The starting design is a helical minibinder of 85 residues. It rests its third and fourth helices on a loop-rich surface of its target, a VTC domain-containing protein from Campylobacterota.

Starting design: GLEGILRRMRELMTGAQYRDFSRRARRLARNPRLSPRNQGIVVDQLLIMLYIVDQARDDEAERARQVRKVLRKFDNLERYMLSLI

Target: MNDNRYEIKFILNESELVEAYYFLKMIGSFSPYPNRSINSLYFDTVDFQCVRDNLAGISQRHKVRLRWYDENNNNNFQHPVLEIKKRNARLGSKSKYIIPNITKKDILNQTANTISNNVFKYIQKNYEYDYLLNEQYIPIICINYNREYYETSDGLRITIDKNINFRNITFNNSITHYNPIPYNEYIMELKFPIEMKNNVANKIRYLNLTPKRHSKYLTGMAKLGYAVYI

The two are predicted to dock like this:
């Protein structure tokens, strides 16, 4: 069960990233996990329902993605996870499906179509099915970035995403077939439970930046020509 | 290509459905106000729609159901692509 959490995002240039690191120090944050390289293969319907709903800002909207990490040698078992990221206004939640039958070699060598079929067949066979997955989903883009993790002792979670890049995905080619397109901004995201709202507001006063709406999916779709998004 | 996709779709839907669908599909896939990339995306999505319907080709009731579903999705795709102009 995913807890509903507030999410606040900042889009940072180089100088604002420096300010963000200063902010993280001022609030007493620490890094509980090593940095990770994250891959997200996004899916949409043949008529782009997910991107359409997200562009329109519909209160109840979702994203479907297969997520895996580029692993160093410290962890030999890194099963991809299919996530349904749901939004209801500011509150987000995730449903997660572990996909143990897909290896890193499969991701590198098989077509996006083959990966997709294996993912959704596995879920259909092994999980209580989410009704959002009644649609037929196709792989559309893949997003990669490096994530830094921070927390405060009172439970505020913060991430900084760097080296964000987008790959176009065609159905009959591997996920790595096309060269990535870089994105030159940094994304800081604060995640916290509803009861921390005032506490986080007080902490943000040290950060002289305005929160912005941001979606890596919509940004990538726009950069790759599937959408118009500012 | 596009004409090959449409020829195969003709075998899977009613004459009335095909006449309307094929006219609109050609108009969309060849729309000069869409970028060449977006025109290509339309053709790719039409191919996927063909695969969806074709999987049910031997079950008349299910095929008819999938055709109606795909035609609703094509309406959505058409509106979406035209919004990019």
């Amino acid at each position: 069960m995913n807890d509903n959490r507030y999410e606040i995002k900042f889009i940072l240039n180089e100088s604002e990233l420096v300010e963000a690191y200063y902010f993280l120090k001022m609030i007493g944050s620490f890094s509980p996990y090593p940095n990770r390289s994250i891959n997200s293969l996004y899916f949409d319907t043949v008529d782009f329902q997910c991107v359409r709903d997200n562009l329109a800002g519909i209160s109840q909207r979702h994203k479907v993605r297969l997520r895996w990490y580029d692993e160093n040698n410290n962890n030999n078992f890194q099963h991809p996870v299919l996530e349904i990221k749901k939004r209801n206004a500011r509150l987000g939640s995730k449903s997660k499906y572990i996909i143990p039958n897909i290896t890193k070699k499969d991701i590198l060598n098989q077509t996006a179509n083959t990966i997709s079929n294996n993912v959704f067949k596995y879920i259909q066979k092994n999980y209580e099915y989410d009704y959002l997955l009644n649609e037929q989903y196709i792989p559309i883009i893949c997003i990669n970035y490096n994530r830094e993790y921070y927390e405060t002792s009172d439970g505020l979670r913060i991430t900084i995403d760097k080296n964000i890049n987008f790959r176009n995905i065609t159905f009959n080619n591997s996920i790595t077939h096309y060269n990535p397109i870089p994105y030159n901004e940094y994304i800081m995201e604060l995640k916290f439970p509803i009861e921390m709202k005032n506490n986080v507001a007080n902490k943000i006063r040290y950060l002289n930046l305005t929160p912005k709406r941001h979606s890596k999916y919509l940004t990538g779709m726009a950069k790759l020509g599937y959408a118009v998004y500012i | 290509g596009l004409e090959g996709i449409l020829r195969r779709m003709r075998e899977l839907m009613t004459g009335a459905q095909y006449r309307d669908f094929s006219r609109r599909a050609r108009r969309l896939a060849r729309n000069p106000r869409l970028s060449p990339r977006n025109q290509g995306i339309v053709v790719d999505q039409l191919l996927i729609m063909l695969y969806i319907v074709d999987q049910a080709r031997d079950d008349e009731a299910e095929r008819a159901r999938q055709v109606r579903k795909v035609l609703r999705k094509f309406d959505n795709l058409e509106r979406y692509m035209l919004s990019l102009i």

All structures and outcomes here are computed predictions, plausible but unchecked by experiment.

From helix 3, Arg37 hydrogen-bonds to target Asn168 and the backbone of target Leu224, while Ile41, Gln45, Ile48 and Met49 cover a hydrophobic patch around target Val46 and Phe48. From helix 4, Lys73, Asn76 and Leu77 gather around target Asp47, with Tyr80 and Leu84 farther along. Each mutant is compared with the baseline, the best design so far.

## Position 84

What happens with glutamine in place of Leu84, at the end of helix 4? The mutant ranks far worse. Leucine lies against target Ala227 and Val228, and a polar amide may suit them less well in this design. The mutant has no reliable placement on the target, so its new contacts are unknown.

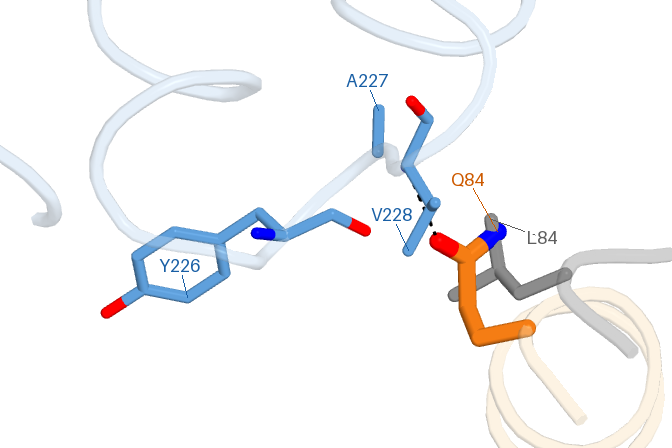
Glutamine (orange) in place of Leu84 (gray), with target Tyr226, Ala227 and Val228 (blue). Here and below, any dashes link polar atoms that lie close in one sampled model; the text follows the consensus of the predictions, so the two can differ.

## Positions 49, 52, 69 and 73

How does the binder fare with lysine in place of Met49, arginine in place of Ile52, tyrosine in place of Lys69 and glutamate in place of Lys73? It ranks far worse, and its position becomes uncertain. Met49 and Ile52 ordinarily touch target Val46 and Gln136, while Lys69 only grazes the target. Lys73 forms salt bridges with target Asp47 and Glu135, so reversing its charge could cause repulsion, though no mutation is isolated here.

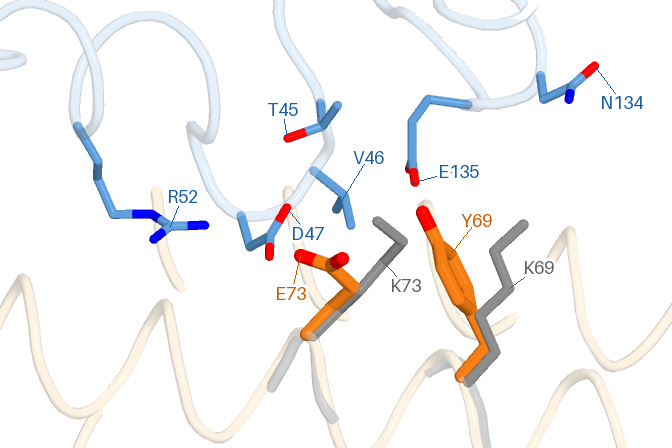
Glutamate at 73 and tyrosine at 69, overlaid on the baseline near target Asp47, Asn134 and Glu135.

## Position 73

What about tryptophan in place of Lys73, alone? This ranks worse. The ring keeps contact with target Val46 and Asp47 and reaches target Gln136, but both salt bridges disappear. Extra packing apparently cannot replace a positive charge beside these acidic residues.

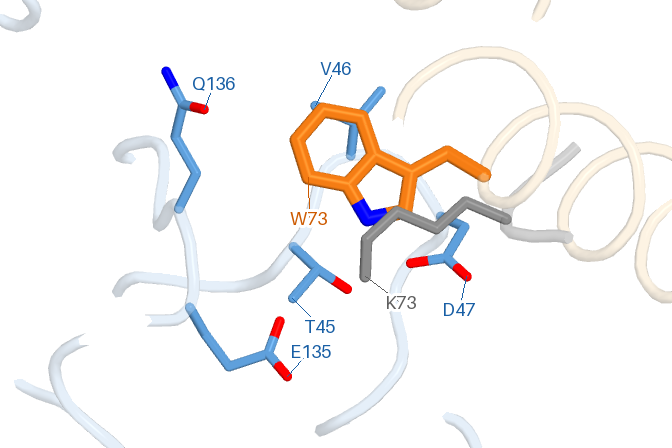
Tryptophan in place of Lys73, with target Val46, Asp47, Glu135 and Gln136.

## An acid at 76

How does glutamate in place of Asn76 compare? It ranks far worse. This helix 4 asparagine hydrogen-bonds to target Asp47 and touches target Arg52. Glutamate cannot donate that bond and may repel the aspartate, but no dependable complex emerges to show it.

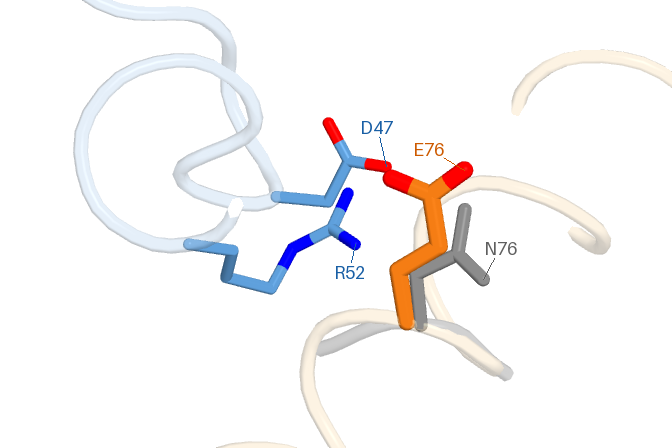
Glutamate in place of Asn76, overlaid on the baseline beside target Asp47 and Arg52.

## Positions 37, 45, 52 and 76

What follows from glutamate in place of Arg37, histidine in place of Gln45, methionine in place of Ile52 and phenylalanine in place of Asn76? The result ranks far worse, with no clear docking. Arg37, Gln45 and Asn76 all supply hydrogen bonds, Gln45 to the backbone of target Val46. Disturbing any of them could contribute.

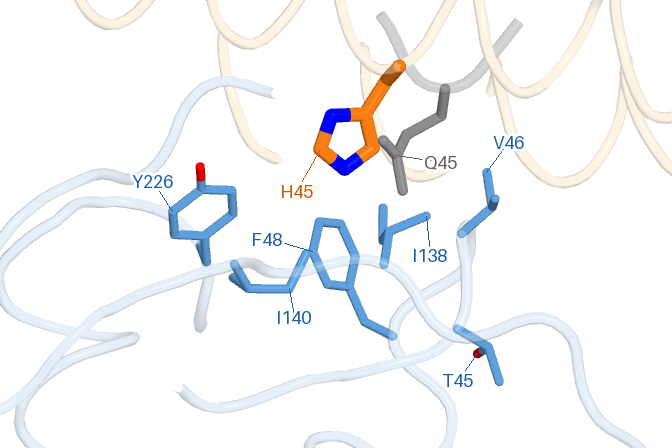
Histidine in place of Gln45, with target Val46, Phe48 and Ile138.

## Position 45

And tyrosine in place of Gln45, by itself? That too ranks far worse. Besides making its hydrogen bond, the glutamine fits against target Val46 and Phe48. A rigid ring may be awkward in that space, although the mutant's contacts cannot be established.

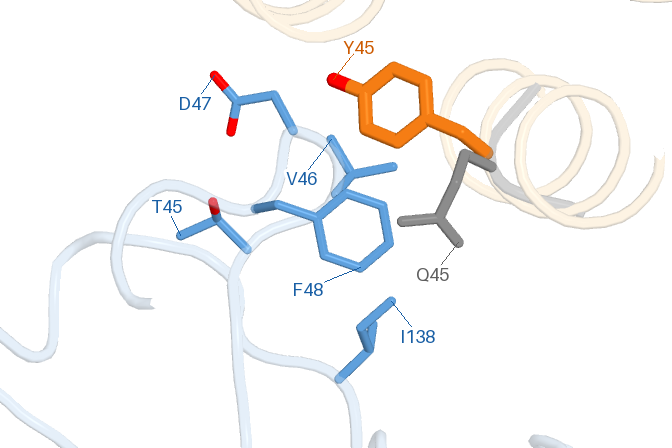
Tyrosine in place of Gln45, overlaid on the baseline near target Val46 and Phe48.

## Histidine at 80

What does histidine in place of Tyr80 do? It makes the design rank far worse. From helix 4, tyrosine leans on target Phe48 and Arg52 and hydrogen-bonds to the backbone of target Tyr226. The smaller ring probably cannot span this site, and the mutant finds no convincing fit.

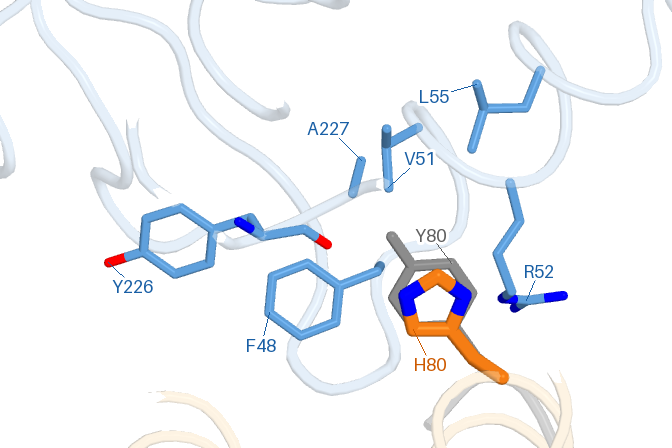
Histidine in place of Tyr80, overlaid on the baseline near target Phe48, Arg52 and Tyr226.

## Positions 38, 49, 76 and 80

Where does a mutant land with lysine in place of Asn38, tryptophan in place of Met49, tyrosine in place of Asn76 and leucine in place of Tyr80? It ranks far worse, its placement unresolved. Asn38 only brushes target Gly225, so losing the hydrogen-bonding side chains at 76 and 80 seems a likelier cause, though the effects cannot be separated.

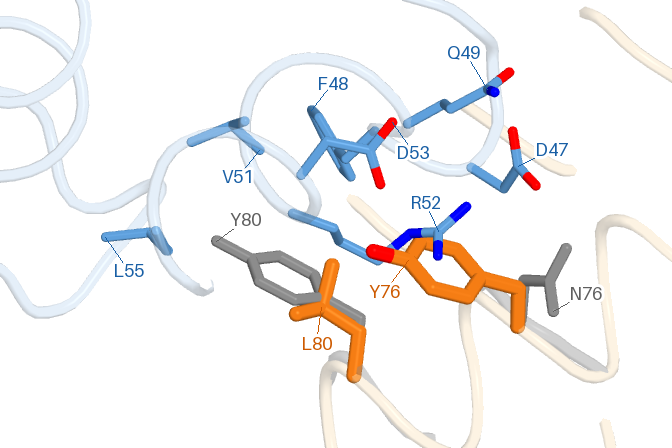
Leucine at 80 and tyrosine at 76, overlaid on the baseline near target Asp47, Phe48 and Arg52.

## A base at 76

How does arginine in place of Asn76 rank? Far worse, and without a trustworthy complex. A positive charge might seem to suit target Asp47, but target Arg52 is also close, and arginine may be too long for the space asparagine fills.

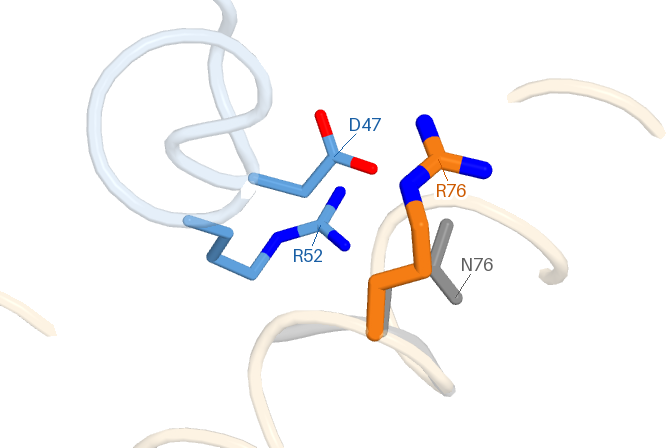
Arginine in place of Asn76, overlaid on the baseline beside target Asp47 and Arg52.

## Positions 41, 45, 49 and 76

What comes of tyrosine in place of Ile41, isoleucine in place of Gln45, tryptophan in place of Met49 and serine in place of Asn76? Together they rank far worse. They reshape the helix 3 face over target Val46, Phe48 and Tyr226 and shorten a partner of target Asp47. With the docking uncertain, the cause remains open.

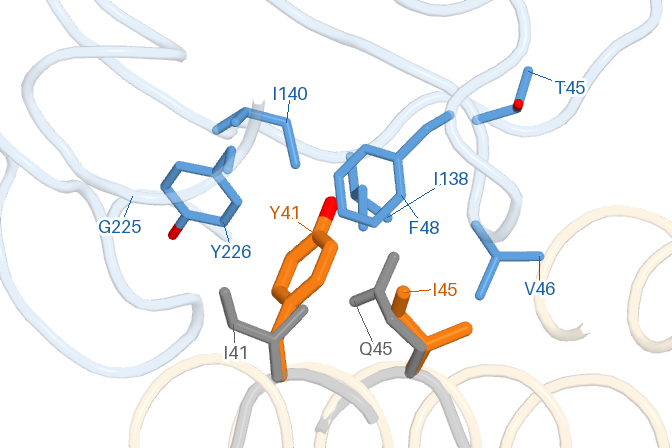
Tyrosine at 41 and isoleucine at 45, overlaid on the baseline near target Val46, Phe48 and Tyr226.

## Glutamine at 80

What is the effect of glutamine in place of Tyr80? The mutant ranks far worse and cannot be placed reliably. Glutamine can hydrogen-bond but offers target Phe48 no aromatic face, which suggests that the broad ring matters here.

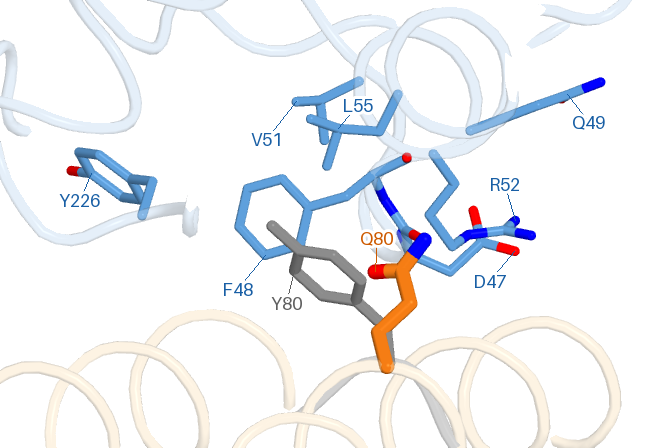
Glutamine in place of Tyr80, overlaid on the baseline near target Phe48, Arg52 and Tyr226.

## An aromatic at 76

How does tryptophan in place of Asn76 turn out? It ranks far worse, with no settled position. Acidic, basic and aromatic replacements have now fared alike. All are larger than asparagine, so the site beside target Asp47 and Arg52 seems to favor a compact polar group.

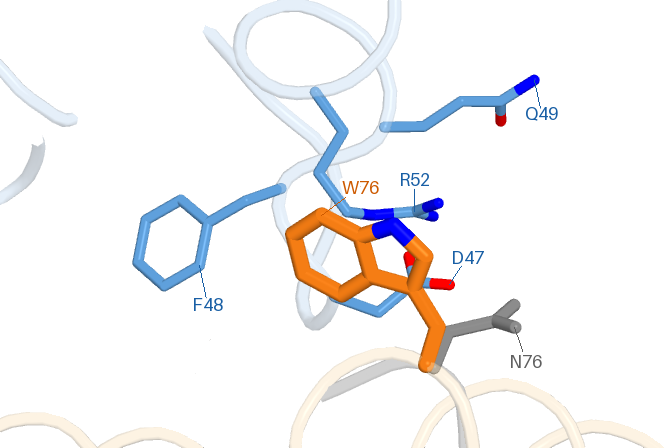
Tryptophan in place of Asn76, overlaid on the baseline beside target Asp47 and Arg52.

## Positions 44, 45, 66 and 84

What happens with glutamate in place of Asp44, arginine in place of Gln45, lysine in place of Gln66 and glutamine in place of Leu84? This mutant ranks better, and all four mutations enter the baseline.

On helix 3, Arg45 gives up the backbone hydrogen bond but still lies along target Val46 and Phe48, perhaps because its flexible chain adapts where tyrosine could not. The longer Glu44 just reaches target Thr170 and Phe171. On helix 4, Lys66 makes no lasting contact, while Gln84 touches target Ala227 and Tyr229 and hydrogen-bonds to the backbone of target Val228.

No single mutation can take the credit. Gln84 alone ranked far worse, so its effect appears to depend on the accompanying changes.

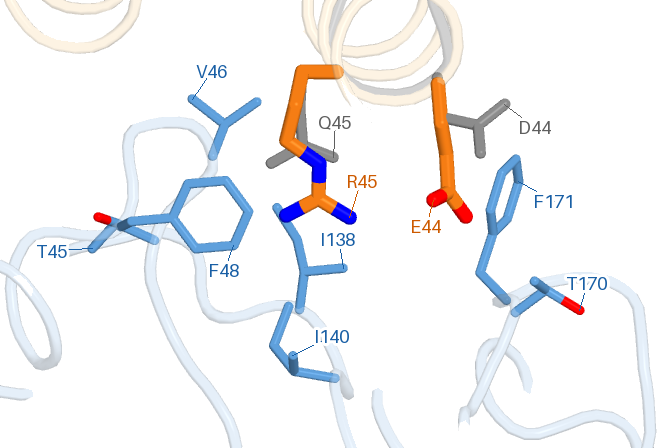
Arginine at 45 and glutamate at 44, with target Val46, Phe48, Thr170 and Phe171.

## Position 47

What does alanine in place of Leu47 change? The design ranks better, and the alanine is kept. Neither side chain at this helix 3 position steadily touches the target, so the contacts do not explain the gain.

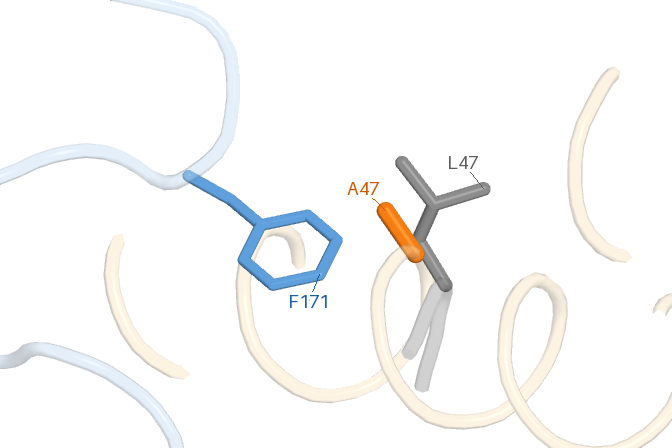
Alanine in place of Leu47, with target Phe171.

## Position 38

How does glutamine in place of Asn38 compare? It ranks better and becomes the baseline. The faint contact with target Gly225 disappears, while farther along helix 3, Ile52 gains contact with target Val46 and Gln55 hydrogen-bonds to target Gln136. The benefit may be indirect, through a small shift in how the helix sits.

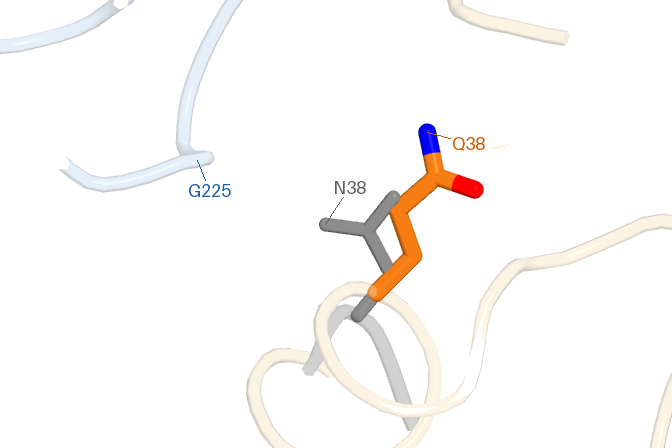
Glutamine in place of Asn38, with target Gly225.

## Positions 41, 73, 77 and 80

What about tyrosine in place of both Ile41 and Lys73, methionine in place of Leu77 and phenylalanine in place of Tyr80? The combination ranks worse and is set aside.

Tyr41 trades contact with target Phe48 for a hydrogen bond to the backbone of target Leu224. Tyr73 hydrogen-bonds to target Glu135 but makes no salt bridges, and Met77 keeps leucine's partners. Phe80 touches more hydrophobic surface but loses the bond to target Tyr226. Elsewhere, binder Arg37 and Glu44 gain contacts, while Ile48 and Ile52 leave target Val46 and Tyr51 loses its bond to target Asn113. The missing salt bridges plausibly contribute, as with tryptophan at 73.

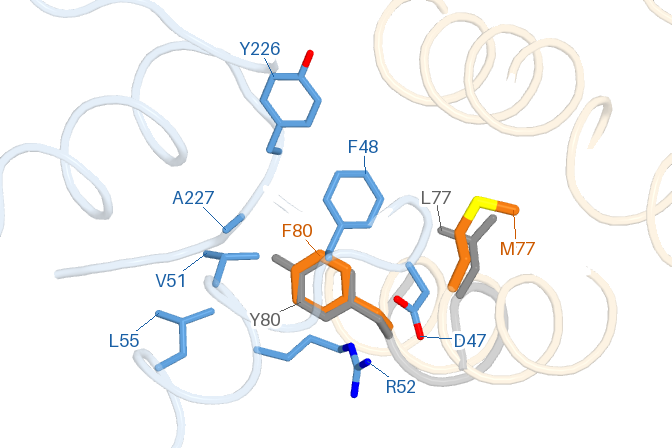
Phenylalanine at 80 and methionine at 77, with target Asp47, Phe48, Val51, Arg52 and Leu55.

## Position 77

Where does arginine in place of Leu77 leave the design? It ranks far worse, with no credible docking. Leucine sits against target Asp47 and Phe48, and burying a long, charged group there probably costs more than any attraction to the aspartate returns.

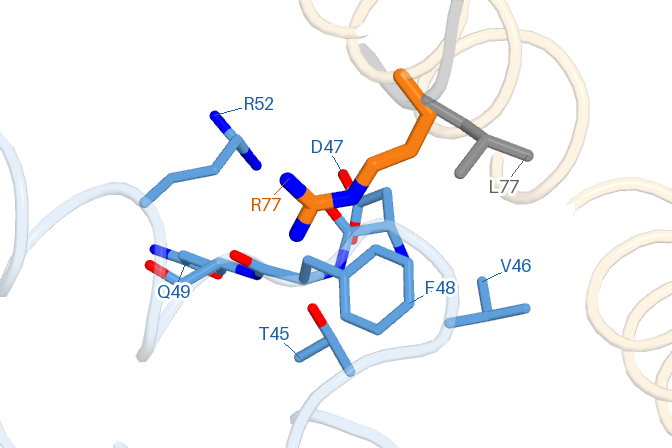
Arginine in place of Leu77, overlaid on the baseline near target Asp47 and Phe48.

## Position 48

And leucine in place of Ile48? It ranks about the same, so isoleucine stays. Leucine keeps contact with target Ile138 and Phe171 but loses target Val46, suggesting that this helix 3 site allows some variation in hydrophobic shape.

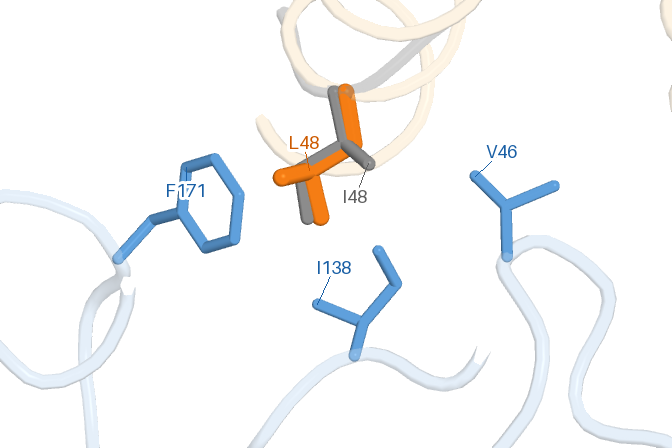
Leucine in place of Ile48, with target Val46, Ile138 and Phe171.

## What this target wants

The best design carries Gln38, Glu44, Arg45, Ala47, Lys66 and Gln84. It ranks far better than the start, and its interface is predicted with confidence.

Final design: GLEGILRRMRELMTGAQYRDFSRRARRLARNPRLSPRQQGIVVERLAIMLYIVDQARDDEAERARKVRKVLRKFDNLERYMLSQI

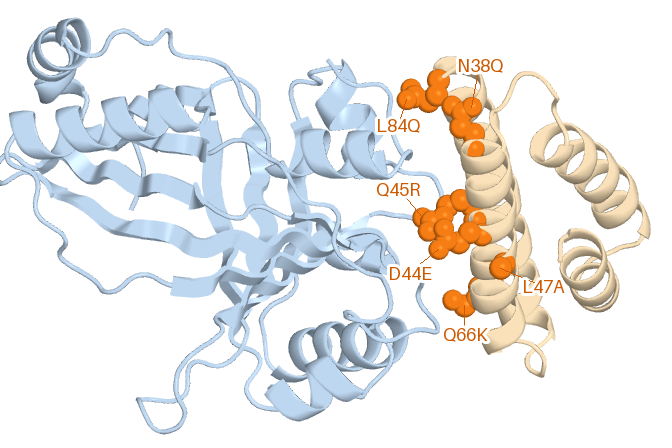
The final complex, with the target pale blue, the binder pale orange and the side chains changed from the start as orange spheres.

The predictions favor hydrophobic cover for the patch around target Val46 and Phe48, supplied by binder Ile41, Met49, Ile52, Leu77 and either isoleucine or leucine at 48, with a flexible side chain such as arginine at 45. On helix 4, they favor a positive Lys73 for target Asp47 and Glu135, a compact Asn76 for target Asp47, and Tyr80 with both ring and hydroxyl. Binder Arg37, Tyr51, Gln55 and Gln84 add hydrogen bonds around this core.

They disfavor removing the positive charge at 73, enlarging 76, charging 77, shrinking 80 or putting a bulky ring at 45. Glutamine at 84 is favored only alongside other mutations. Positions with little or no target contact also deserve attention, since alanine at 47 and glutamine at 38 each improve the predicted ranking.